An arginine on a short helix marked one end of the binding site on the target, a lipoprotein SmpA/OmlA domain-containing protein from an Omnitrophica bacterium. The binder was a nanobody of 123 residues, numbered here sequentially rather than by an antibody scheme. Every structure and binding outcome below came from computation, and none from measurement.

Target, possibly a single domain of the protein: MRRTLLIGLAVMCVAGCQTSKPLHVAAKDVRTAYVRQNPQLESPVKRAIRGGRVIPGMSKDDVEASWGEPYLRGGSRWEYRGWRNIYILFSGDRVTSVNFYSNL

Starting nanobody: QVQLQESGGGLVQPGGSLRLSCAASGDLSGINIMGWYRQAPGHQRELVAVKVDDDSPLYTESVKGRFTISRDNARKMVYLQMNSLKPEDTAVYYCNAHKWLDDTGFIGAIPYWGQGTQVTVSS

Structure prediction before any mutation:
Amino acid sequence: MRRTLLIGLAVMCVAGCQTSKPLHVAAKDVRTAYVRQNPQLESPVKRAIRGGRVIPGMSKDDVEASWGEPYLRGGSRWEYRGWRNIYILFSGDRVTSVNFYSNL
Amino acid sequence: QVQLQESGGGLVQPGGSLRLSCAASGDLSGINIMGWYRQAPGHQRELVAVKVDDDSPLYTESVKGRFTISRDNARKMVYLQMNSLKPEDTAVYYCNAHKWLDDTGFIGAIPYWGQGTQVTVSS
Repeated sequence: MRRTLLIGLAVMCVAGCQTSKPLHVAAKDVRTAYVRQNPQLESPVKRAIRGGRVIPGMSKDDVEASWGEPYLRGGSRWEYRGWRNIYILFSGDRVTSVNFYSNL
Repeated sequence: QVQLQESGGGLVQPGGSLRLSCAASGDLSGINIMGWYRQAPGHQRELVAVKVDDDSPLYTESVKGRFTISRDNARKMVYLQMNSLKPEDTAVYYCNAHKWLDDTGFIGAIPYWGQGTQVTVSS
């Protein structure tokens, strides 16, 4: 978790201090709204987004709906950094794999 | 720790059919996503089909209605039935599995790949 949540002495730490979800998972109401707004999505994609997961076959928009904005947005590779470090590989607009990695 | 072995590739005429098989072995705990990918010369590896748990399969658009993925959990096998093959289906086909790092899938996965099997569709 980014320790920057603990730096603001004058800022009330309401939601960030209480969450146990990974930093790169979007809020549940955002994910649920996206799925409702996109009924054409295939069932496994809808289930993944509702659950805050990324699976092969998701579009870039689907990934962002599930995990939010990536730390690094490359053409074929997105990186999520924080408590865990993950990169997502794309072929065109579609996820090919979801990978764990560690920074040196 | 997970081994995947593909078989069933070969040379076939346009309009023909092939059935690819993938045998999984090793520590299969945490693997609930298995699928097929392909790579043609000069192209990125692309998703063909994926099976997540007992949900509906997911297919890339160019193979919908022609390809069917299925899974035999008892035999630790995943299959790709390829019908109405076209020259653009020519590629090396790879079996893939994702092993999740936790039960929720929030953290990410370790992908495992087979060595690939060649499918050639030529007139």

In the starting model that arginine, target Arg47, formed a salt bridge with Asp55 in the binder's CDR2 loop. Binder Ile33, in CDR1, and framework Leu47 rested on target Pro56. Framework Tyr37 and the CDR3 loop followed the target strand from Thr96 to Phe100, and CDR3 also reached the target loop around Pro22. Each design was made from the best one so far, called the reference, and compared with it. The starting nanobody was the first reference.

The first design had phenylalanine in place of binder Leu58, a CDR2 residue that lay against target Glu42, Pro44 and Gly57. The change was predicted to weaken binding greatly, and no reliable complex was obtained. A rigid aromatic ring may have been too bulky for the space beside the proline.

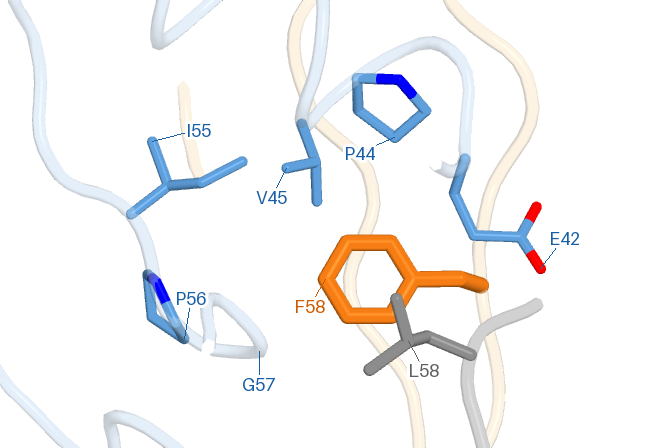
Phenylalanine in place of binder Leu58 near target Glu42, Pro44 and Gly57, with the old side chain gray, the new one orange and target residues blue. Here and below, any dashes link polar atoms that lie close in one sampled model; the text follows the consensus of the predictions, so the two can differ.

Two CDR3 changes came together: isoleucine in place of His98 and asparagine in place of Gly108. The histidine had contacted target Ser97 and hydrogen-bonded to the backbone of target Val98, while the glycine grazed target Ile86 and Val98. The pair was computed to be highly unfavorable, leaving the binder's position uncertain. An isoleucine side chain cannot hydrogen-bond, but this design did not separate that loss from the added bulk at 108.

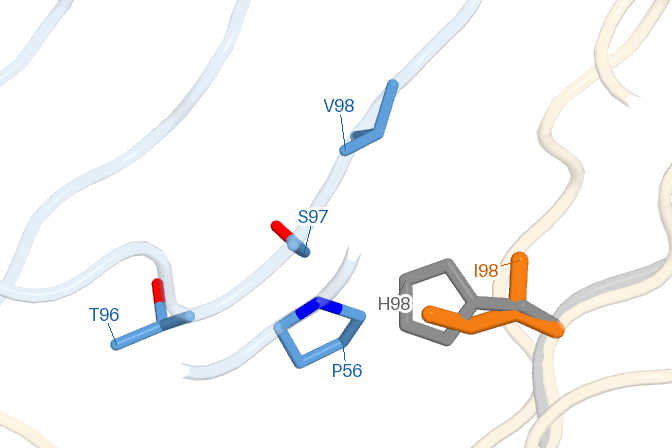
Isoleucine in place of binder His98, with target Thr96, Ser97 and Val98.

Binder Ile33 covered the nonpolar pair Ile55 and Pro56 in a target loop. Alanine in place of Ile33 was predicted to weaken binding sharply. No dependable arrangement of the chains emerged, plausibly because a methyl group was too short to cover that patch.

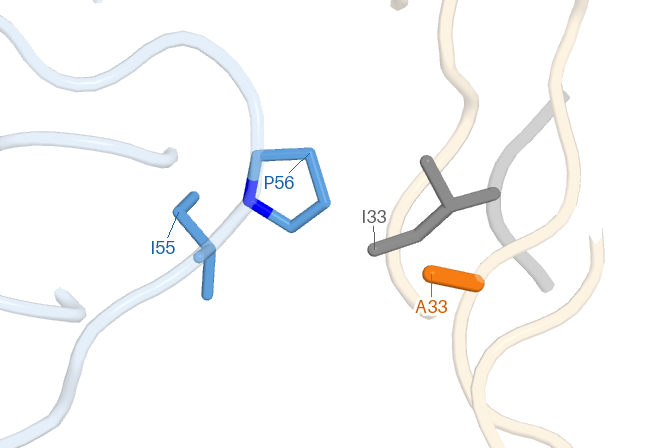
Alanine in place of binder Ile33, with target Ile55 and Pro56.

Another design combined alanine in place of Gly108 with glutamate in place of Ala109. In the reference, the glycine lightly brushed target Ile86 and Val98, and the backbone of Ala109 hydrogen-bonded to that of target Phe100. The computed effect was strongly unfavorable. The binder settled differently, with Ala108 making no consistent contact and Glu109 only skimming target Phe100. Binder Asp53 gained a salt bridge to target Arg47 and binder Phe106 met target Cys17, but Ile33 left its patch and His98 left target Ser97. Either change could have disturbed the fit of CDR3 along the strand.

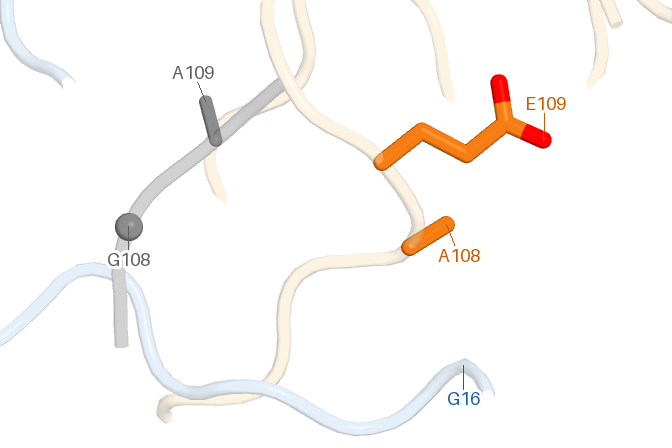
Glutamate in place of binder Ala109 and alanine in place of Gly108, with target Gly16.

The contact with target Ile55 and Pro56 was varied again with methionine in place of binder Ile33. A large weakening of binding was predicted, and the complex could not be modelled with confidence. Since both alanine and methionine fared poorly, nonpolar character alone seemed insufficient, and the branched shape of isoleucine probably mattered.

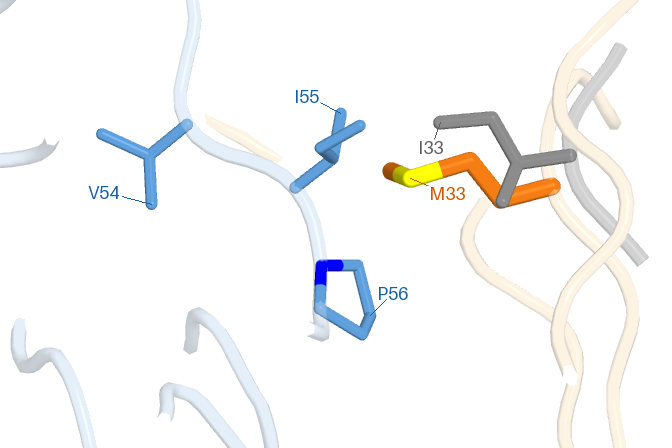
Methionine in place of binder Ile33, with target Val54, Ile55 and Pro56.

In CDR3, Phe106 sat against target Pro22, Val25 and Gly52, and its backbone hydrogen-bonded to target His24. Methionine in place of Phe106 was predicted to strengthen binding. It kept the hydrogen bond and the contacts with Pro22 and Val25, exchanged Gly52 for target Lys21, and was joined on Pro22 by binder Ile107. A flexible nonpolar chain may have followed this loop more closely than a flat ring. This design became the reference, and Met106 was carried forward.

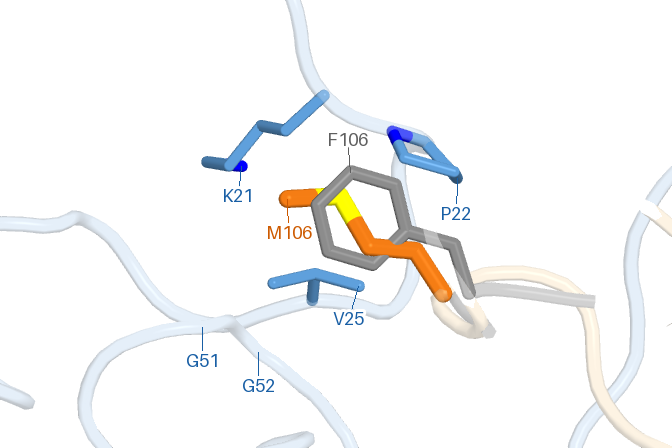
Methionine in place of binder Phe106, with target Lys21, Pro22, Val25 and Gly52.

Tyrosine in place of binder Leu58 altered a side chain that now touched target Glu42, Pro44 and Val45. The change was computed to be unfavorable. The tyrosine reached Glu42 and Gly57 but lost the proline and valine, while the backbone of binder Arg45 gained a hydrogen bond to target Ser91. Together with the phenylalanine result, this suggested that an aromatic ring fitted poorly against the start of the target helix.

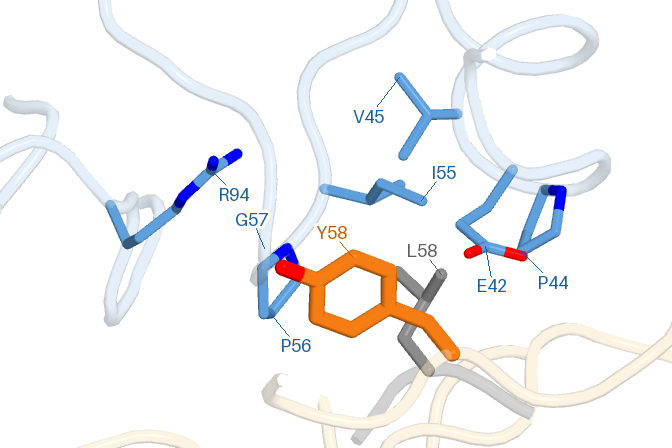
Tyrosine in place of binder Leu58, with target Glu42, Pro44, Val45 and Gly57.

Glutamate in place of binder Asp55 was paired with tyrosine in place of His98. Besides its salt bridge to target Arg47, the aspartate had hydrogen-bonded to Ser43 and nestled against Pro44, while the histidine met target Ser97 and the Val98 backbone. Binding was predicted to weaken severely, with no trustworthy model of the complex. Both replacements were longer and could have misplaced a polar group, though their separate effects were unknown.

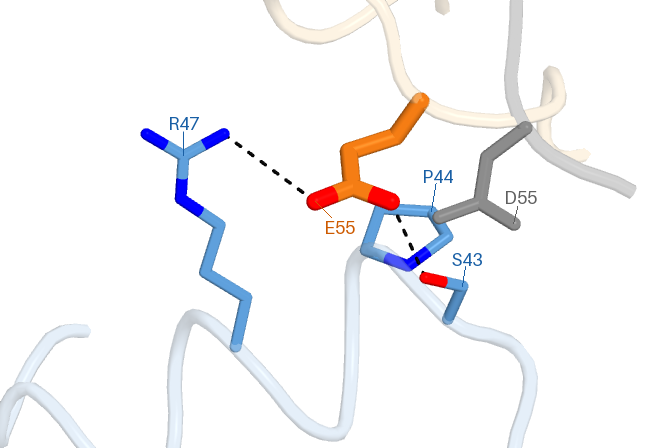
Glutamate in place of binder Asp55, with target Ser43, Pro44 and Arg47.

Leu101 and Ile110 of CDR3 both leaned on target Phe100. Isoleucine in place of Leu101, together with leucine in place of Ile110, was computed to be very unfavorable. Both new residues still touched the ring, but the binder moved, and Met106 lost target Pro22, Val25 and its hydrogen bond to His24. Altered branching at one or both positions may have reshaped CDR3 enough to pull Met106 away.

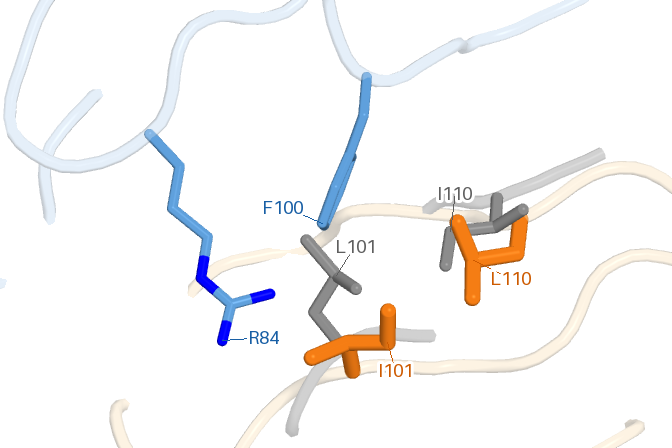
Isoleucine in place of binder Leu101 and leucine in place of Ile110, with target Arg84 and Phe100.

Farther along CDR3, Pro111 rested on target Asn99. Leucine in place of Pro111 was predicted to weaken binding considerably, and the binder found no well-defined position. Proline restricts the backbone, so it may have held the loop in a shape suited to the target strand.

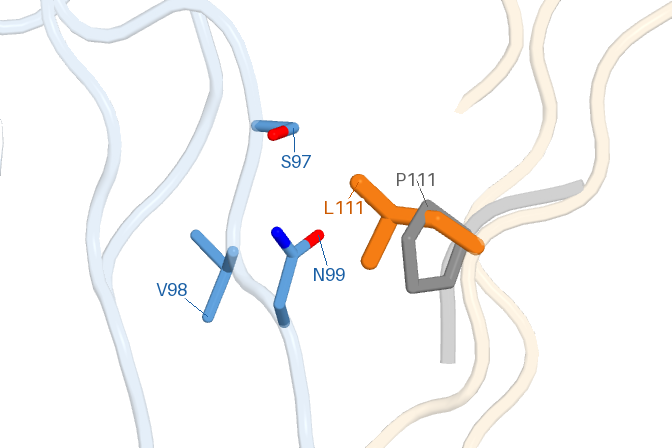
Leucine in place of binder Pro111, with target Ser97, Val98 and Asn99.

Histidine in place of binder Asp55 changed only the partner of target Ser43, Pro44 and Arg47. The calculation found this highly unfavorable and yielded no reliable complex. A larger ring without a negative charge could not form the salt bridge and probably also disturbed the hydrogen bond to the serine.

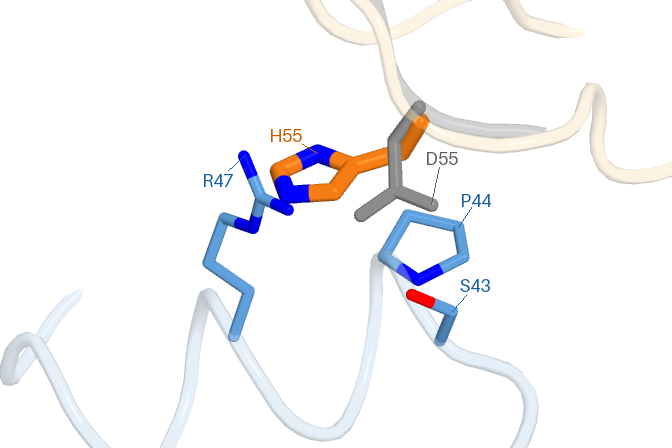
Histidine in place of binder Asp55, with target Ser43, Pro44 and Arg47.

Asparagine in place of binder Gly108 was then examined alone, where the glycine made faint contact with target Trp67, Ile86 and Val98. It was predicted to weaken binding greatly. The binder was displaced, and the asparagine merely brushed target Phe100. Binder Asp55 drew against target Arg47 and binder Trp100 against target Ile55, but binder Val52 left target Pro44, Met106 left Pro22, and His98 lost its hydrogen bond. The glycine probably provided clearance or a backbone turn that asparagine could not. This change might also have sufficed to explain the earlier result with Ile98.

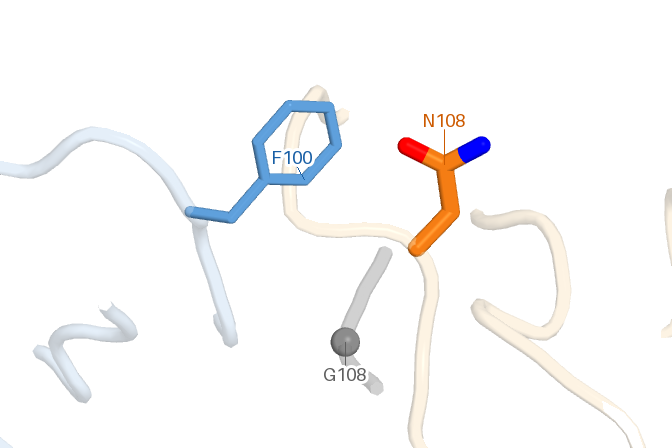
Asparagine in place of binder Gly108, with target Phe100.

Glutamate in place of binder Asp55, the contact for target Ser43, Pro44 and Arg47, was next combined with alanine in place of Gly105, a CDR3 residue that skimmed target Arg53 and Trp67. The combination was computed to be strongly unfavorable, and the binding geometry was unresolved. Both designs containing Glu55 thus kept the negative charge yet fared poorly. This hinted that length mattered, although a second change was present each time.

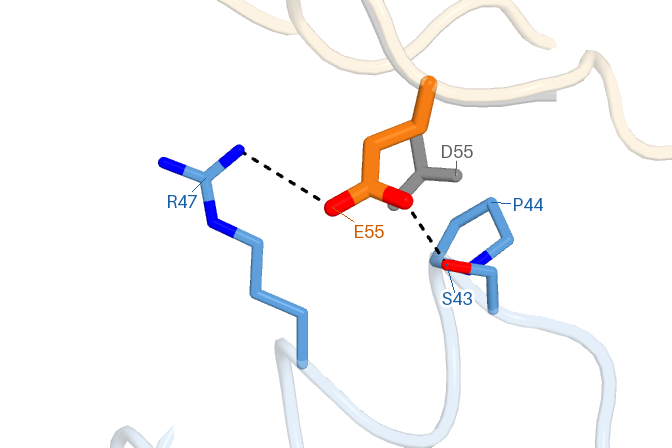
Glutamate in place of binder Asp55, with target Ser43, Pro44 and Arg47.

Binder Met106 lay across target Lys21, Pro22 and Val25, with its backbone bonded to His24. With glutamate in place of Met106, a marked weakening of binding was predicted. The glutamate held no lasting contact, binder Ile107 left Pro22, and binder Trp100 left target Arg53. Despite the nearby lysine, this surface appeared to need nonpolar cover more than an opposite charge.

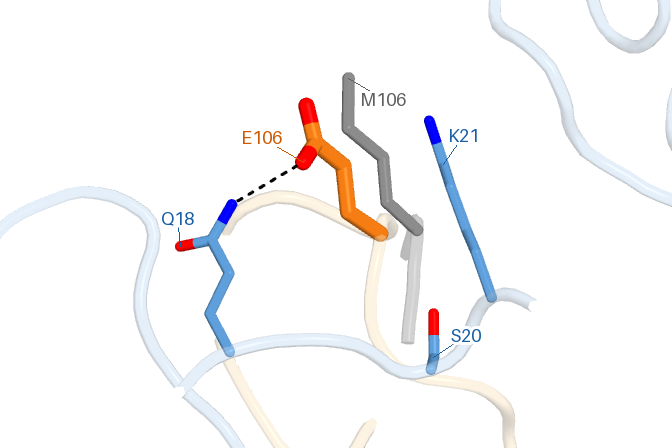
Glutamate in place of binder Met106, with target Gln18, Ser20 and Lys21.

One design carried asparagine in place of binder Asp55 and aspartate in place of Ala109. The original residues had supplied the salt bridge to target Arg47 and the backbone hydrogen bond to target Phe100, respectively. Together the changes were computed to be very unfavorable, giving no credible placement of the binder. Losing the charge opposite the arginine, adding one beside the phenylalanine, or both could have been responsible.

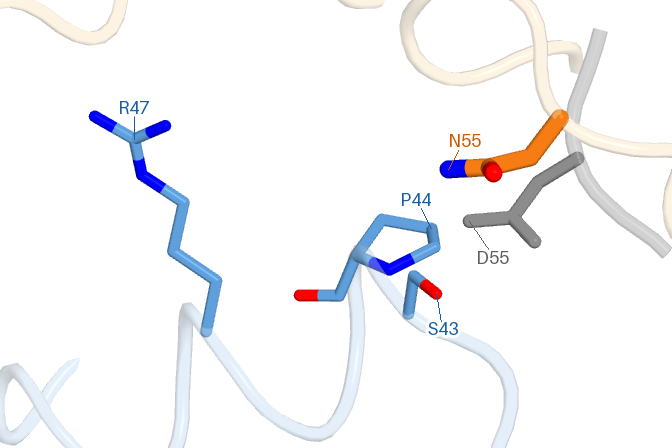
Asparagine in place of binder Asp55, with target Ser43, Pro44 and Arg47.

Glutamine in place of binder Gly108 put a long polar side chain where the glycine had passed close to target Trp67, Ile86 and Val98. This was predicted to weaken binding sharply, and the modelled complex was unreliable. Every replacement of this glycine, alone or paired, was consistent with a need for its small size or backbone freedom.

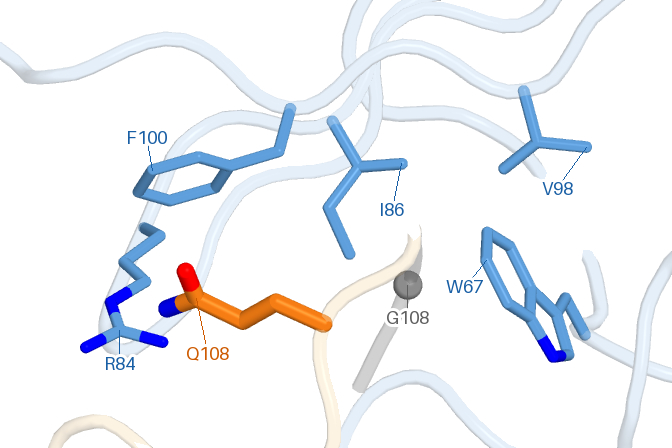
Glutamine in place of binder Gly108, with target Trp67, Ile86, Val98 and Phe100.

Phenylalanine in place of binder Leu58 was combined with isoleucine in place of Met106. The leucine had touched target Glu42, Pro44 and Val45, and the methionine target Lys21, Pro22, His24 and Val25. The computed result was highly unfavorable, with no clear binding mode. Because Phe58 alone had been very unfavorable in the starting nanobody, little could be concluded about Ile106.

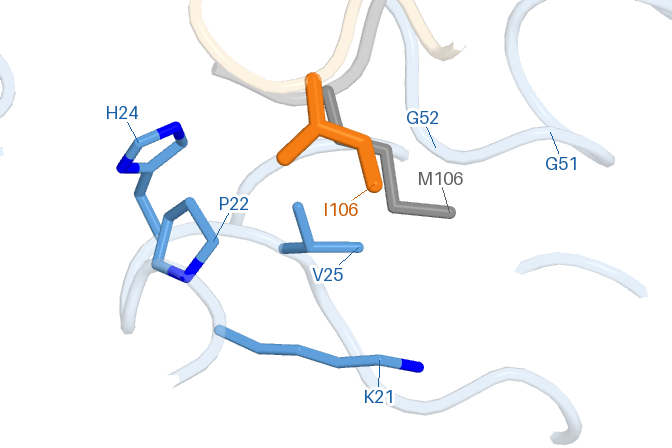
Isoleucine in place of binder Met106, with target Lys21, Pro22, His24 and Val25.

Within CDR2, threonine in place of Ser56 accompanied isoleucine in place of Leu58. The serine had only grazed target Ser43 and Pro44, while the leucine met Glu42, Pro44 and Val45. The pair was predicted to strengthen binding. Thr56 stayed at the margin, Ile58 kept Glu42 and Pro44 but not Val45, and binder Trp100 gained contact with target Ile55. These modest differences did not clearly explain the gain. Branching close to the backbone may have steadied CDR2, but neither change was tried alone. Both were retained in the new reference.

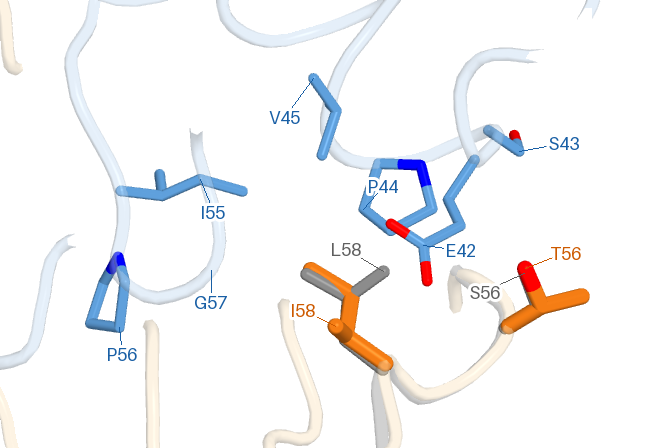
Isoleucine in place of binder Leu58 and threonine in place of Ser56, with target Glu42, Ser43, Pro44 and Val45.

That design was the best overall. It differed from the starting nanobody by Thr56, Ile58 and Met106, was predicted to bind far more strongly, and had a confidently modelled interface.

Final nanobody: QVQLQESGGGLVQPGGSLRLSCAASGDLSGINIMGWYRQAPGHQRELVAVKVDDDTPIYTESVKGRFTISRDNARKMVYLQMNSLKPEDTAVYYCNAHKWLDDTGMIGAIPYWGQGTQVTVSS

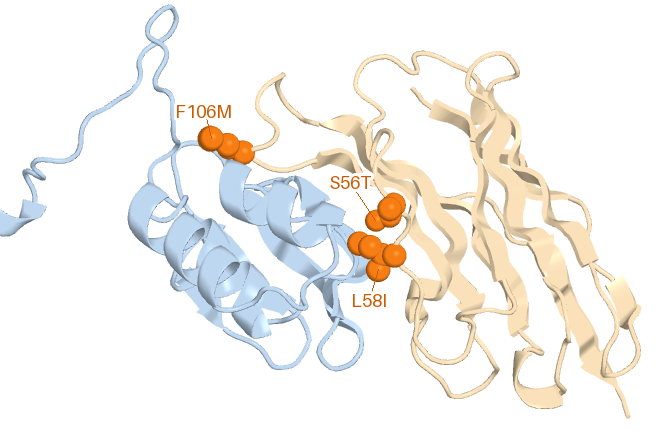
The whole final complex, with the target pale blue, the binder pale orange and the side chains that differ from the start as orange spheres.

At the target helix, the predictions favored aspartate at binder position 55, facing Arg47 and Ser43, and a branched aliphatic residue at 58, against Glu42 and Pro44. The best design paired Ile58 with Thr56, whereas aromatic rings at 58 were disfavored. The target's Ile55 and Pro56 patch was best covered by isoleucine at binder position 33, rather than a shorter or unbranched side chain. The target loop around Pro22 and Val25 favored flexible, nonpolar methionine at 106 over phenylalanine, and strongly over glutamate.

Along the target strand from Thr96 to Phe100, the predictions favored leaving CDR3 intact, above all Gly108 and Pro111. Hydrogen-bonding His98, small Ala109 and nonpolar Leu101 and Ile110 also appeared worth keeping, although they were only changed in pairs. Binder Tyr37, Leu47, Val52 and Trp100 contributed to the final interface but were never varied. The changes to avoid were those that added a side chain at 108, removed the charge opposite target Arg47, or put a charge on the nonpolar surface around target Pro22.